# Side-Chain Changes at a Nanobody Interface: A DUF1987 Domain Target

The target is a bacterial DUF1987 domain-containing protein, and the sequence shown may be only one domain of it. The binder is a nanobody, a single antibody domain that reaches its target mainly through three loops, CDR1, CDR2 and CDR3. Structures and outcomes alike were computed, not measured: each effect came from setting one design's interface scores, as given by a structure prediction model, against another's.

Target sequence: MDNLDITATETTPEIKFDFSNHHFLFGGESYPEHSDEFYRPILESIQQYSQNDSNEPATFVFKLTYFNSSSARVLMKLFELIDEMGENREINVEWHYHEEDDTMEEFGEDFSDDIENANFKLMSYSDD

Starting nanobody sequence: EVQLVESGGGLVQAGGSLRLSCVASGIDISNHFMAWYRQPPGNERDWVATIQGSNKLYADSVKGRFTVSRDNAKNTLYLQMNSLEPEDTATYYCWDVRHQIWGQGTLVTVSS

In silico complex, binder last:
Amino acid sequence: MDNLDITATETTPEIKFDFSNHHFLFGGESYPEHSDEFYRPILESIQQYSQNDSNEPATFVFKLTYFNSSSARVLMKLFELIDEMGENREINVEWHYHEEDDTMEEFGEDFSDDIENANFKLMSYSDD
Amino acid sequence: EVQLVESGGGLVQAGGSLRLSCVASGIDISNHFMAWYRQPPGNERDWVATIQGSNKLYADSVKGRFTVSRDNAKNTLYLQMNSLEPEDTATYYCWDVRHQIWGQGTLVTVSS
């Protein structure tokens, strides 16, 4: 699969998928006007990736600073897919949040509670 | 100004073929993550196909019958539709994933 690179906009996150190195980045803010249509092709790309018989570890990195309720529903579907992949291979999830952002920390904790088959890590950062 | 303009729709008999075009202006779509959607009369939009680089994905209902492609020199996205069925009747839309831009759509009617 060719790598996917979608530059962020005011309302949509940066998406950087490196399929050959098994690295998947979501960054920025997510409140697209057409959430289902924006995310559907992105999720289908991950679904295709998941059907490959690979034993390589995969890493999903989330550096989101905001997301609306429709994006949250997409994230729940995505974490279900990630958890399913983790049944058969090593999956690492990094949830990055600003150390002062209690809301984003709580979202990370909530998603982590539902994950059984992946190594989910909450990772705070500061402005430096 | 960025625009996507679909064309190539029309009335066709079941078993026939059509090629849809989506011409982009105001933006170069050569490396863009692009999709085709369709909206059957009175129903919601359904995903049809996606193209990104050499990656091509298709909905199960169209696999083996539809082919998405791109001509960079013409800044144009294509959907080749073969073995058309009445259930393929819909308005077909081109979608630029990053820019969240729809075209006006092109109507395909497949008669039995």

Residues are numbered sequentially along each chain, so the nanobody numbers do not follow an antibody scheme.

## The site and the starting interface

The modelled site combines a helical surface, from the target's D36 to Q48, with a strand at L4, D5 and I6 and nearby loops that include M1, D2, N3, T9, T12, P32 and H34. It offers greasy patches (L4, I6, F38, P41, I42), acidic side chains (D2, E37, E44) and exposed backbone that can hydrogen-bond.

In the starting design, F33 in CDR1 sat among the target's L4, I6, P41 and I42. In CDR2, Q52, S54 and N55 bonded with the target's N3 and D2, while L57 lay against E44 and Q48. In CDR3, W95 met H34 and E37, V97 met F38 and P41, R98 reached I6, T7 and T9, and Q100 touched P32. The framework residues Y37, W47 and W102 added contacts with the target's helix. This design was the first running best.

## Round 1: F to Y at position 33, S to V at position 54, N to S at position 55

This round made three substitutions, one in CDR1 and two in CDR2. The variant's scores fell far below those of the running best, which stayed unchanged. F33 had filled a hydrophobic spot, S54 had bonded with the target's D2 through both side chain and backbone, and N55 had touched M1 and D2. The model could not place the variant with confidence, so there were no new contacts to compare. Valine cannot hydrogen-bond through its side chain, which may have cost the link to D2, but the three effects cannot be separated.

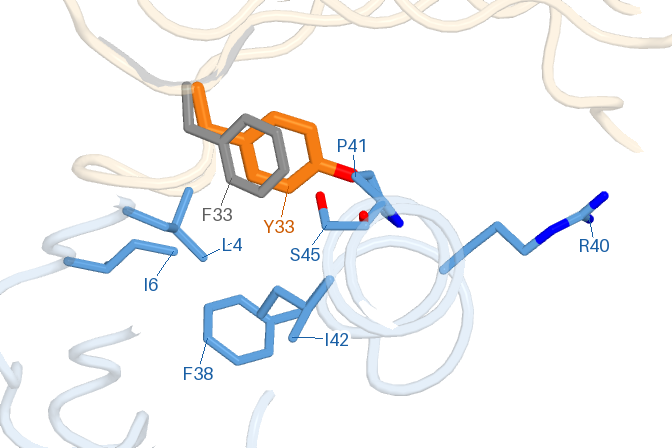
F to Y at position 33, laid onto the earlier design's pose, with the old side chain in gray, the new one in orange and target residues including L4, I6, P41 and I42 in blue. Throughout, dashed lines are the polar contacts of just the one model drawn; only those that persist from model to model count as bonds in the text.

## Round 2: Q to F at position 100

Here a polar CDR3 side chain gave way to an aromatic one. Scores came out far below the running best, and Q100 was kept. Glutamine had rested against the target's P32, but the phenylalanine variant yielded no reliable placement. A likely reason is that phenylalanine is bulkier and lacks glutamine's polar amide.

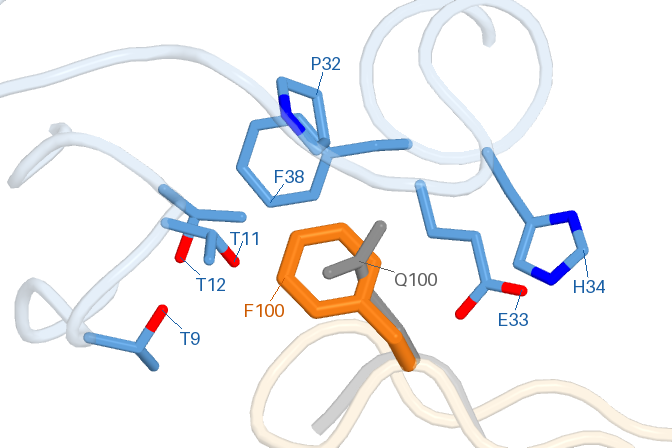
Q to F at position 100, laid onto the earlier design's pose near the target's T12, P32, H34 and F38.

## Round 3: Q to T at position 100

The same position was then given threonine, which is polar but shorter. Again the scores were far below the running best, and glutamine stayed. The contact with the target's P32 could not be traced in the variant, whose modelled position was uncertain. Threonine keeps some polarity but loses length, so glutamine's combination of reach and polarity may be what counted here.

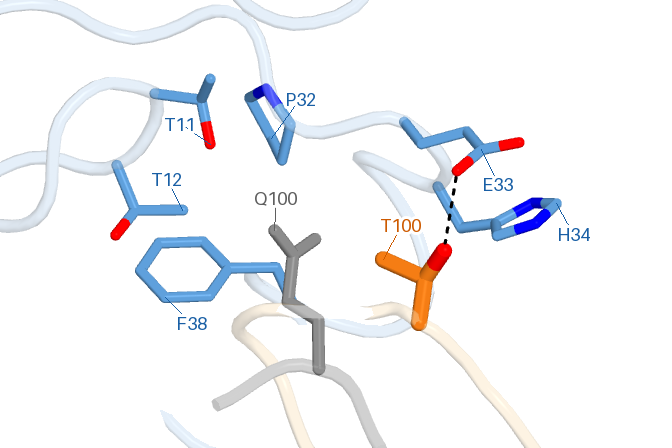
Q to T at position 100, near the target's T12, P32, H34 and F38.

## Round 4: L to F at position 57

This substitution replaced an aliphatic CDR2 side chain with an aromatic ring. The result scored far below the running best, so L57 remained. Leucine had lain against the target's E44 and Q48 on the helix, and the model gave no dependable arrangement for phenylalanine. The ring's extra bulk was probably a poor fit for this spot.

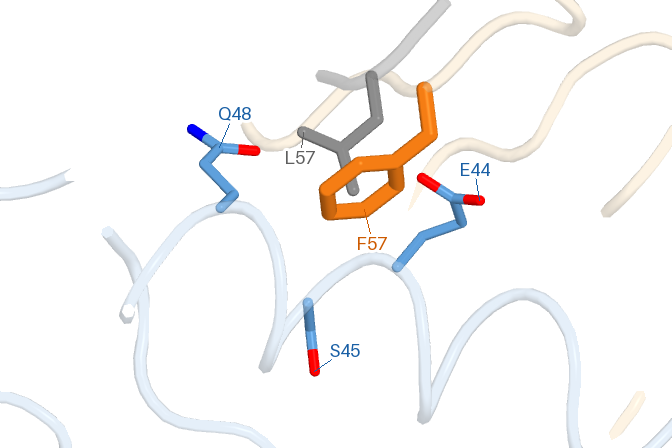
L to F at position 57, beside the target's E44, S45 and Q48.

## Round 5: F to Y at position 33, S to T at position 54, L to I at position 57

Three substitutions were made together, one in CDR1 and two in CDR2. Far lower scores than the running best followed, and none of the three was carried forward. They altered the contact with the target's L4, I6, P41 and I42, the bonds to D2, and the contact with E44 and Q48. The predicted complex was too uncertain to show what replaced them. Tyrosine adds a polar hydroxyl where F33 had met mostly greasy residues, a plausible cost, though this round cannot isolate it.

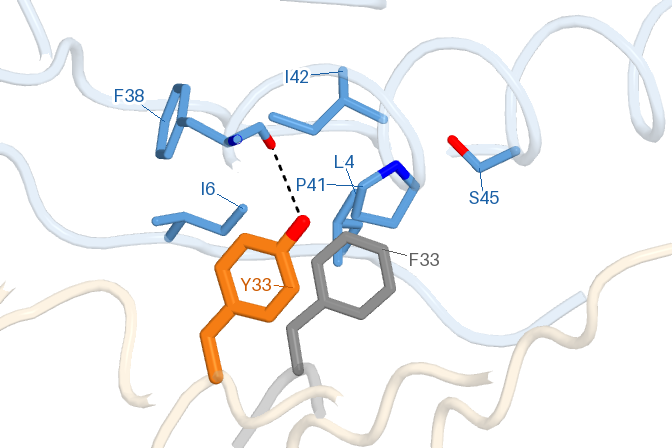
F to Y at position 33, with the target's L4, I6, P41 and I42 among the residues drawn.

## Round 6: N to Y at position 55

A compact polar residue in CDR2 was exchanged for a large aromatic one. The scores dropped far below the running best, and N55 was retained. Asparagine had touched the target's M1 and D2, and its side chain had bonded to the backbone of D2. No trustworthy pose emerged for tyrosine. Its greater size may have been hard to accommodate at this contact.

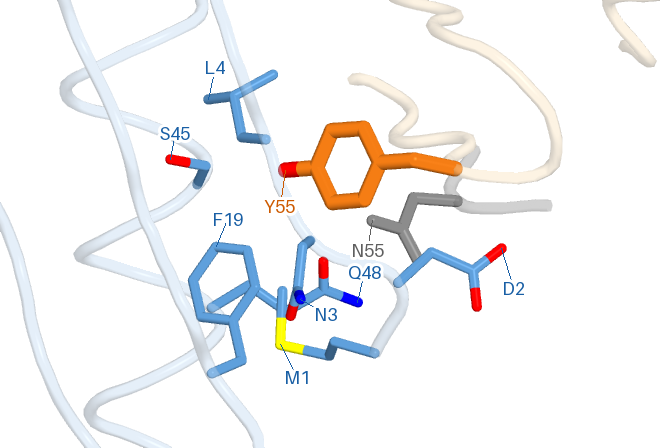
N to Y at position 55, near the target's M1, D2, N3 and Q48.

## Round 7: R to N at position 98

In CDR3, a long, positively charged side chain was replaced by a short, neutral one. This variant scored far above the running best and took its place. R98 had lain against the target's I6, T7 and T9 and bonded to the backbone of T7. N98 made only light contact with D5, I6 and T9, and Q100 lost its touch on P32. The contacts alone therefore do not explain the gain, though a smaller side chain may have suited the spot better.

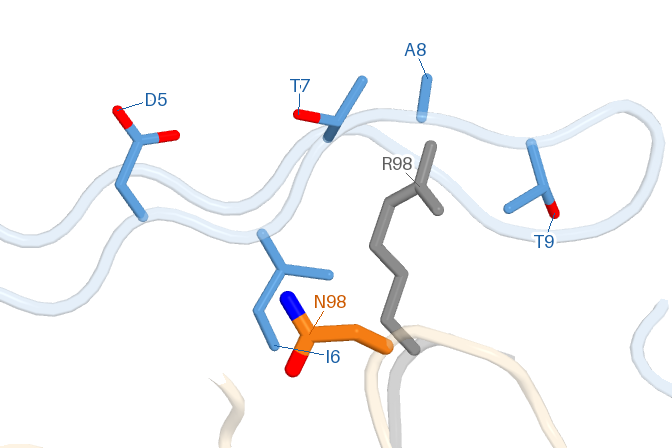
R to N at position 98, near the target's D5, I6, T7 and T9.

## Round 8: W to H at position 95

This round replaced a large CDR3 aromatic with a smaller, more polar ring. The scores landed far below the running best, so W95 stayed. Tryptophan had rested against the target's E37 and bonded to its backbone, whereas histidine held no lasting contact with the target. The binder's R45 formed a salt bridge with E37, but that did not make up the difference. Histidine's smaller ring probably could not replace tryptophan's broad surface.

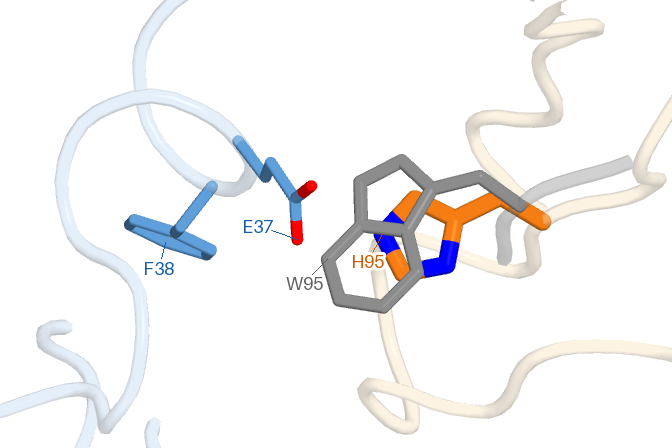
W to H at position 95, beside the target's E37 and F38.

## Round 9: N to Y at position 98

The new asparagine in CDR3 was tested against tyrosine. Tyrosine scored far below the running best, and N98 was kept. On paper the contacts looked stronger: Y98 bonded to the backbone of the target's D5 and lay against I6, where N98 had made only light contact. Those contacts do not explain the drop, but the larger side chain may have carried a cost they do not show.

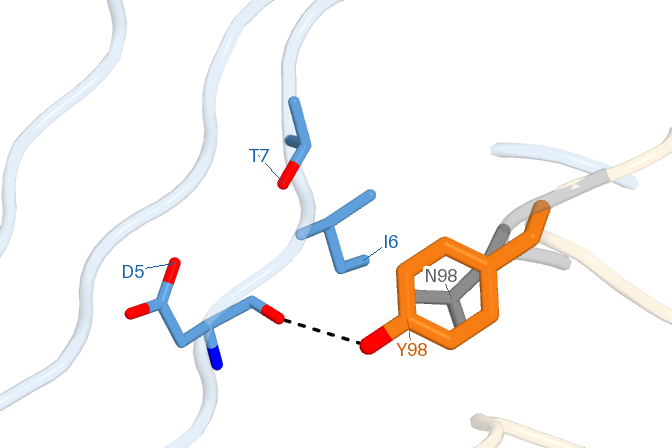
N to Y at position 98, near the target's D5, I6 and T7.

## Round 10: N to S at position 31, Q to N at position 52, L to I at position 57

One CDR1 residue and two CDR2 residues changed together. The scores rose above the running best, and all three substitutions were carried forward. Position 31 had no lasting contact with the target before or after. Q52 had bonded to the backbone of the target's N3 and touched L4; N52 bonded to the backbone of both D2 and N3. I57 kept leucine's contacts with E44, S45 and Q48. Nearby, N55 gave up its contacts with D2 and bonded with Q48. The extra backbone bond from N52 may have helped, but the credit cannot be divided.

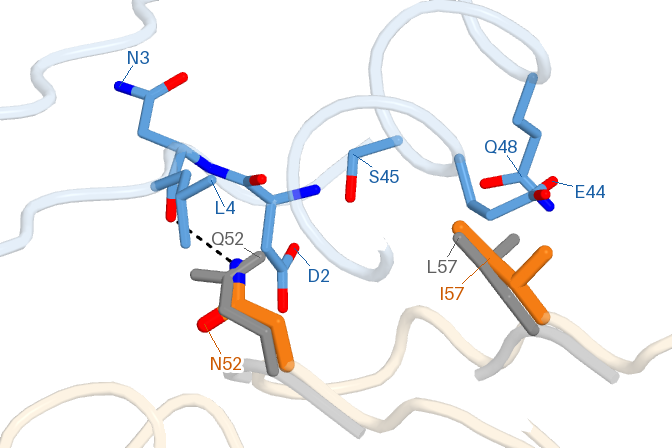
Q to N at position 52 and L to I at position 57, near the target's D2, N3, E44 and Q48.

## Round 11: V to F at position 97

A small aliphatic residue in CDR3 was swapped for a large aromatic one. The outcome was far below the running best, leaving V97 in place. F97 kept valine's contacts with the target's F38 and P41 and added I6. Around it, R45, W47 and Q100 also gained contacts, but F33 lost I42, while W95 lost H34 and its bond to the backbone of E37. Phenylalanine's bulk may have disturbed these neighbors.

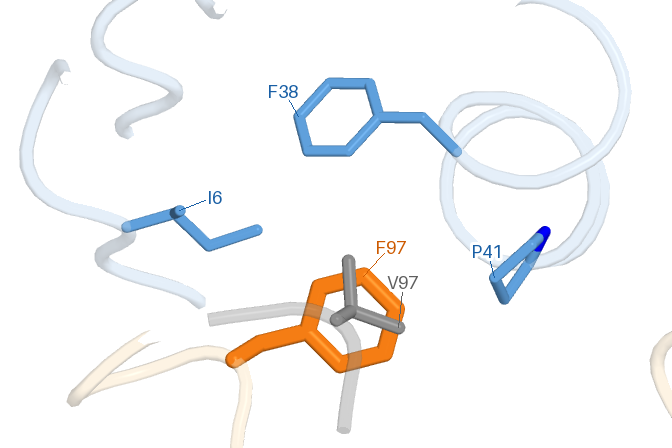
V to F at position 97, near the target's I6, F38 and P41.

## Round 12: S to G at position 54

This substitution removed a CDR2 side chain altogether. The scores were level with the running best, and S54 was retained. Serine had bonded with the target's D2 through both its side chain and its backbone; glycine kept only the backbone bond. That surviving bond may be why so little changed.

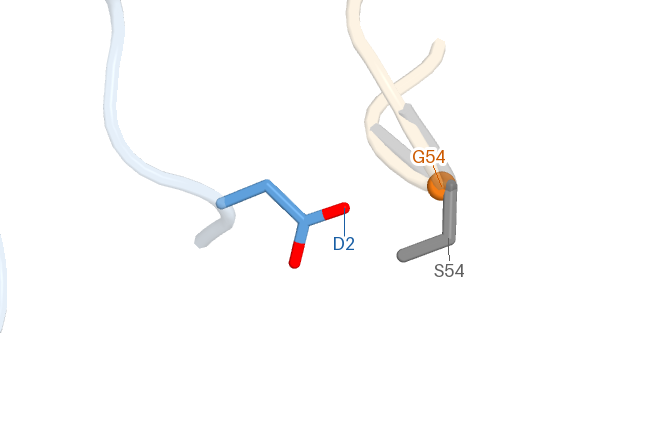
S to G at position 54, next to the target's D2.

## Round 13: G to H at position 53, N to W at position 55, I to H at position 57

All three substitutions in this round fell in CDR2, and each put in a larger ring-bearing side chain. Scores sank far below the running best, and none was kept. G53 had lightly touched the target's D2, N55 had met M1 and Q48, and I57 had lain against E44, S45 and Q48. The model found no settled pose for the variant. The added bulk may have crowded the loop, but the round does not show which change mattered most.

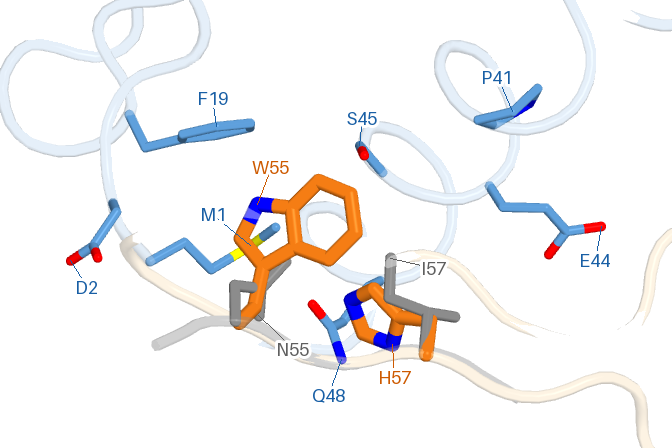
N to W at position 55 and I to H at position 57, laid onto the earlier design's pose near the target's M1, D2, E44 and Q48.

## Round 14: G to Y at position 53

Glycine in CDR2 was replaced by a large aromatic residue, this time alone. The scores showed no real change from the running best, and G53 stayed. Y53 rested against the target's D2, which glycine had only grazed. N55 gained a backbone bond to D2 but lost M1, while N98 settled against I6. The gains and the loss may have roughly balanced.

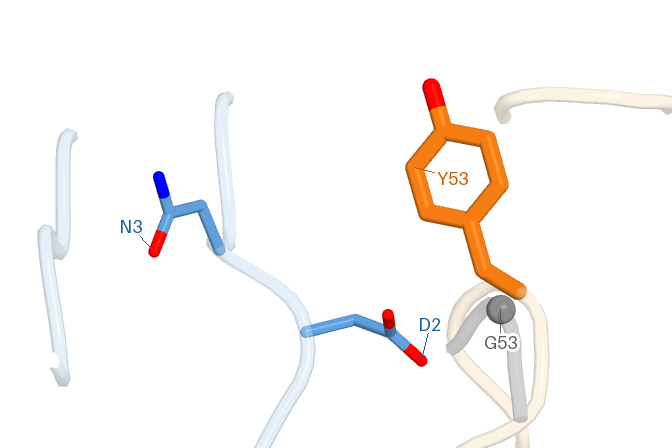
G to Y at position 53, near the target's D2 and N3.

## Round 15: F to L at position 33

In CDR1, an aromatic side chain was exchanged for a smaller aliphatic one. Scores moved above the running best, and L33 was carried forward. F33 had touched the target's L4, I6, P41 and I42, while L33 kept only L4 and P41. Elsewhere, N98 came to rest against I6, and N55 traded its bond with Q48 for one to the backbone of D2. Leucine stays hydrophobic but takes up less room, which may have let these neighbors settle.

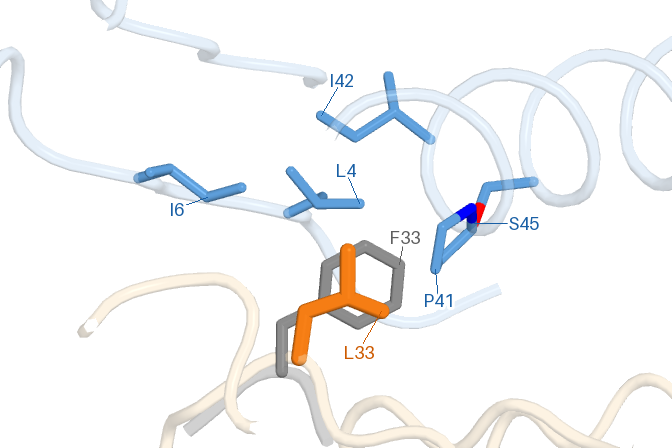
F to L at position 33, near the target's L4, I6, P41 and I42.

## Round 16: L to I at position 33

Leucine then gave way to isoleucine, a side chain of the same size but a different shape. The variant scored below the running best, so L33 remained. I33 kept the target's L4 but exchanged P41 for I6. N52 lost its bond to the backbone of D2, and N98 lost its contact with I6. Since both residues are equally greasy, the branching of isoleucine close to the backbone may be what suited the site less.

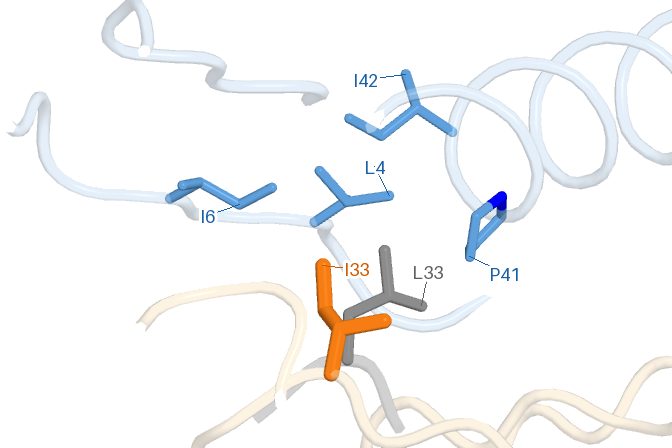
L to I at position 33, near the target's L4, I6, P41 and I42.

## Round 17: V to F at position 97

Phenylalanine was tried again at this CDR3 position, now alongside L33. Scores were once more far below the running best, and V97 was kept. Valine had lain against the target's F38 and P41; this time the model offered no firm placement for its replacement. As before, the larger ring was probably too bulky here.

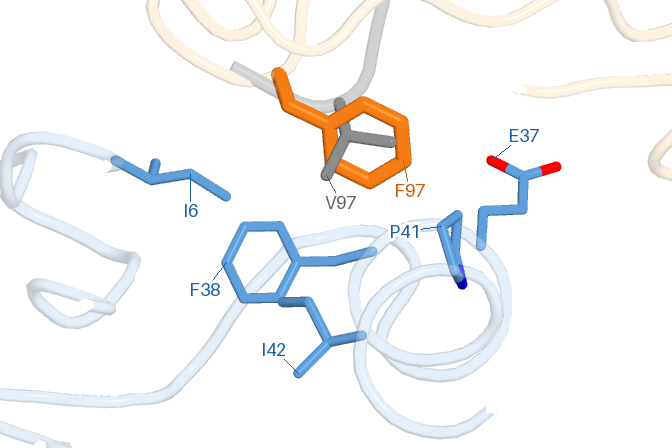
V to F at position 97, near the target's I6, F38, P41 and I42.

## Round 18: N to Y at position 98

Tyrosine also returned at position 98 in CDR3. It scored below the running best, though the gap was smaller than in its earlier test, and N98 stayed. N98 had bonded to the backbone of the target's D5 and rested against I6. Y98 kept I6 but exchanged the D5 bond for one with the side chain of T7. The compact asparagine may simply fit better than the larger tyrosine.

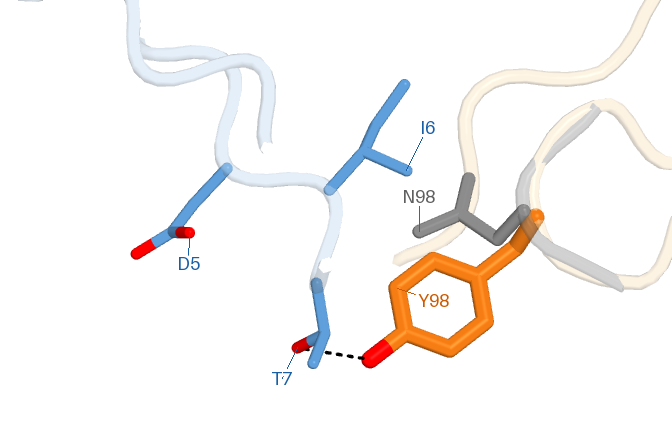
N to Y at position 98, near the target's D5, I6 and T7.

## Round 19: L to Q at position 33, G to N at position 53, S to N at position 54

One CDR1 residue and two CDR2 residues were replaced, each by an amide-bearing side chain. The scores fell far below the running best, and all three were set aside. L33 had touched the target's L4 and P41, G53 had grazed D2, and S54 had bonded with D2 through side chain and backbone. The variant could not be modelled in a definite position. Placing a polar glutamine among greasy residues is a likely cost, though the other two changes may have contributed.

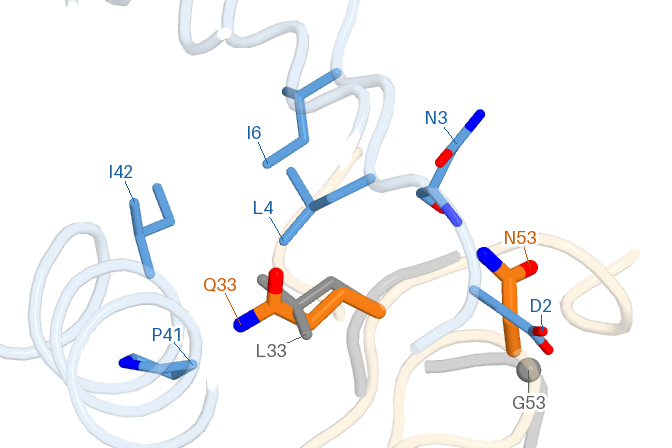
L to Q at position 33 and G to N at position 53, laid onto the earlier design's pose near the target's D2, L4, I6 and P41.

## The final design

The overall best was the design from round 15, which scored far above the starting nanobody. It carries S31, L33, N52, I57 and N98, and its interface was modelled with confidence.

Final nanobody sequence: EVQLVESGGGLVQAGGSLRLSCVASGIDISSHLMAWYRQPPGNERDWVATINGSNKIYADSVKGRFTVSRDNAKNTLYLQMNSLEPEDTATYYCWDVNHQIWGQGTLVTVSS

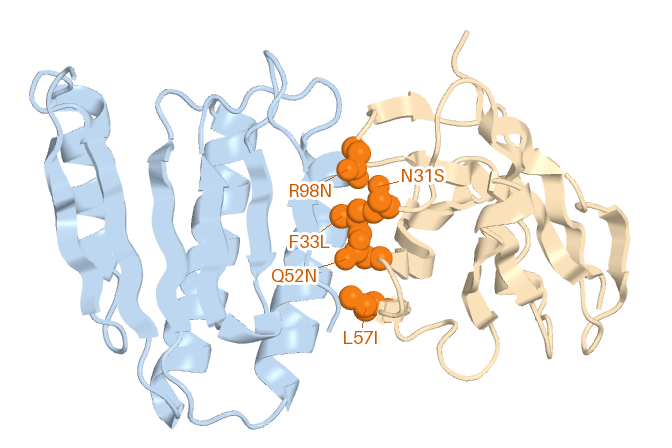
The whole final complex, with the target in pale blue, the binder in pale orange and the side chains that differ from the start as orange spheres.

## What this target wants from a binder

The predictions favor a compact, hydrophobic residue at binder position 33, facing the target's L4 and P41. Leucine scored above both phenylalanine and isoleucine. Tyrosine and glutamine appeared only in combinations that scored poorly, so the case against polarity there is suggestive, not settled.

In CDR3, they favor W95 against the target's E37 and V97 against F38 and P41. Histidine at 95 and phenylalanine at 97 both scored far lower, the latter twice. Position 98 favors asparagine over arginine or tyrosine, and position 100 favors glutamine over phenylalanine or threonine, although those two were tested only in the starting design.

In CDR2, N52 and I57 arrived together with S31, so their separate value is unknown. An aliphatic residue at 57 fits the target's E44, S45 and Q48, and phenylalanine there scored far lower. N55 is best kept near M1 and D2, since tyrosine scored far lower on its own. Positions 53 and 54 look more tolerant: tyrosine at 53 and glycine at 54 each left the scores level, though other changes there appeared in poor combinations. Y37, W47, T50 and W102 also touch the target, but were never varied.

Above all, the predictions advise against adding bulk at 55, 57, 97 and 98, and against judging a substitution by its number of contacts. Some variants gained contacts and still scored lower, while the smaller N98 and L33 scored higher with fewer direct contacts of their own.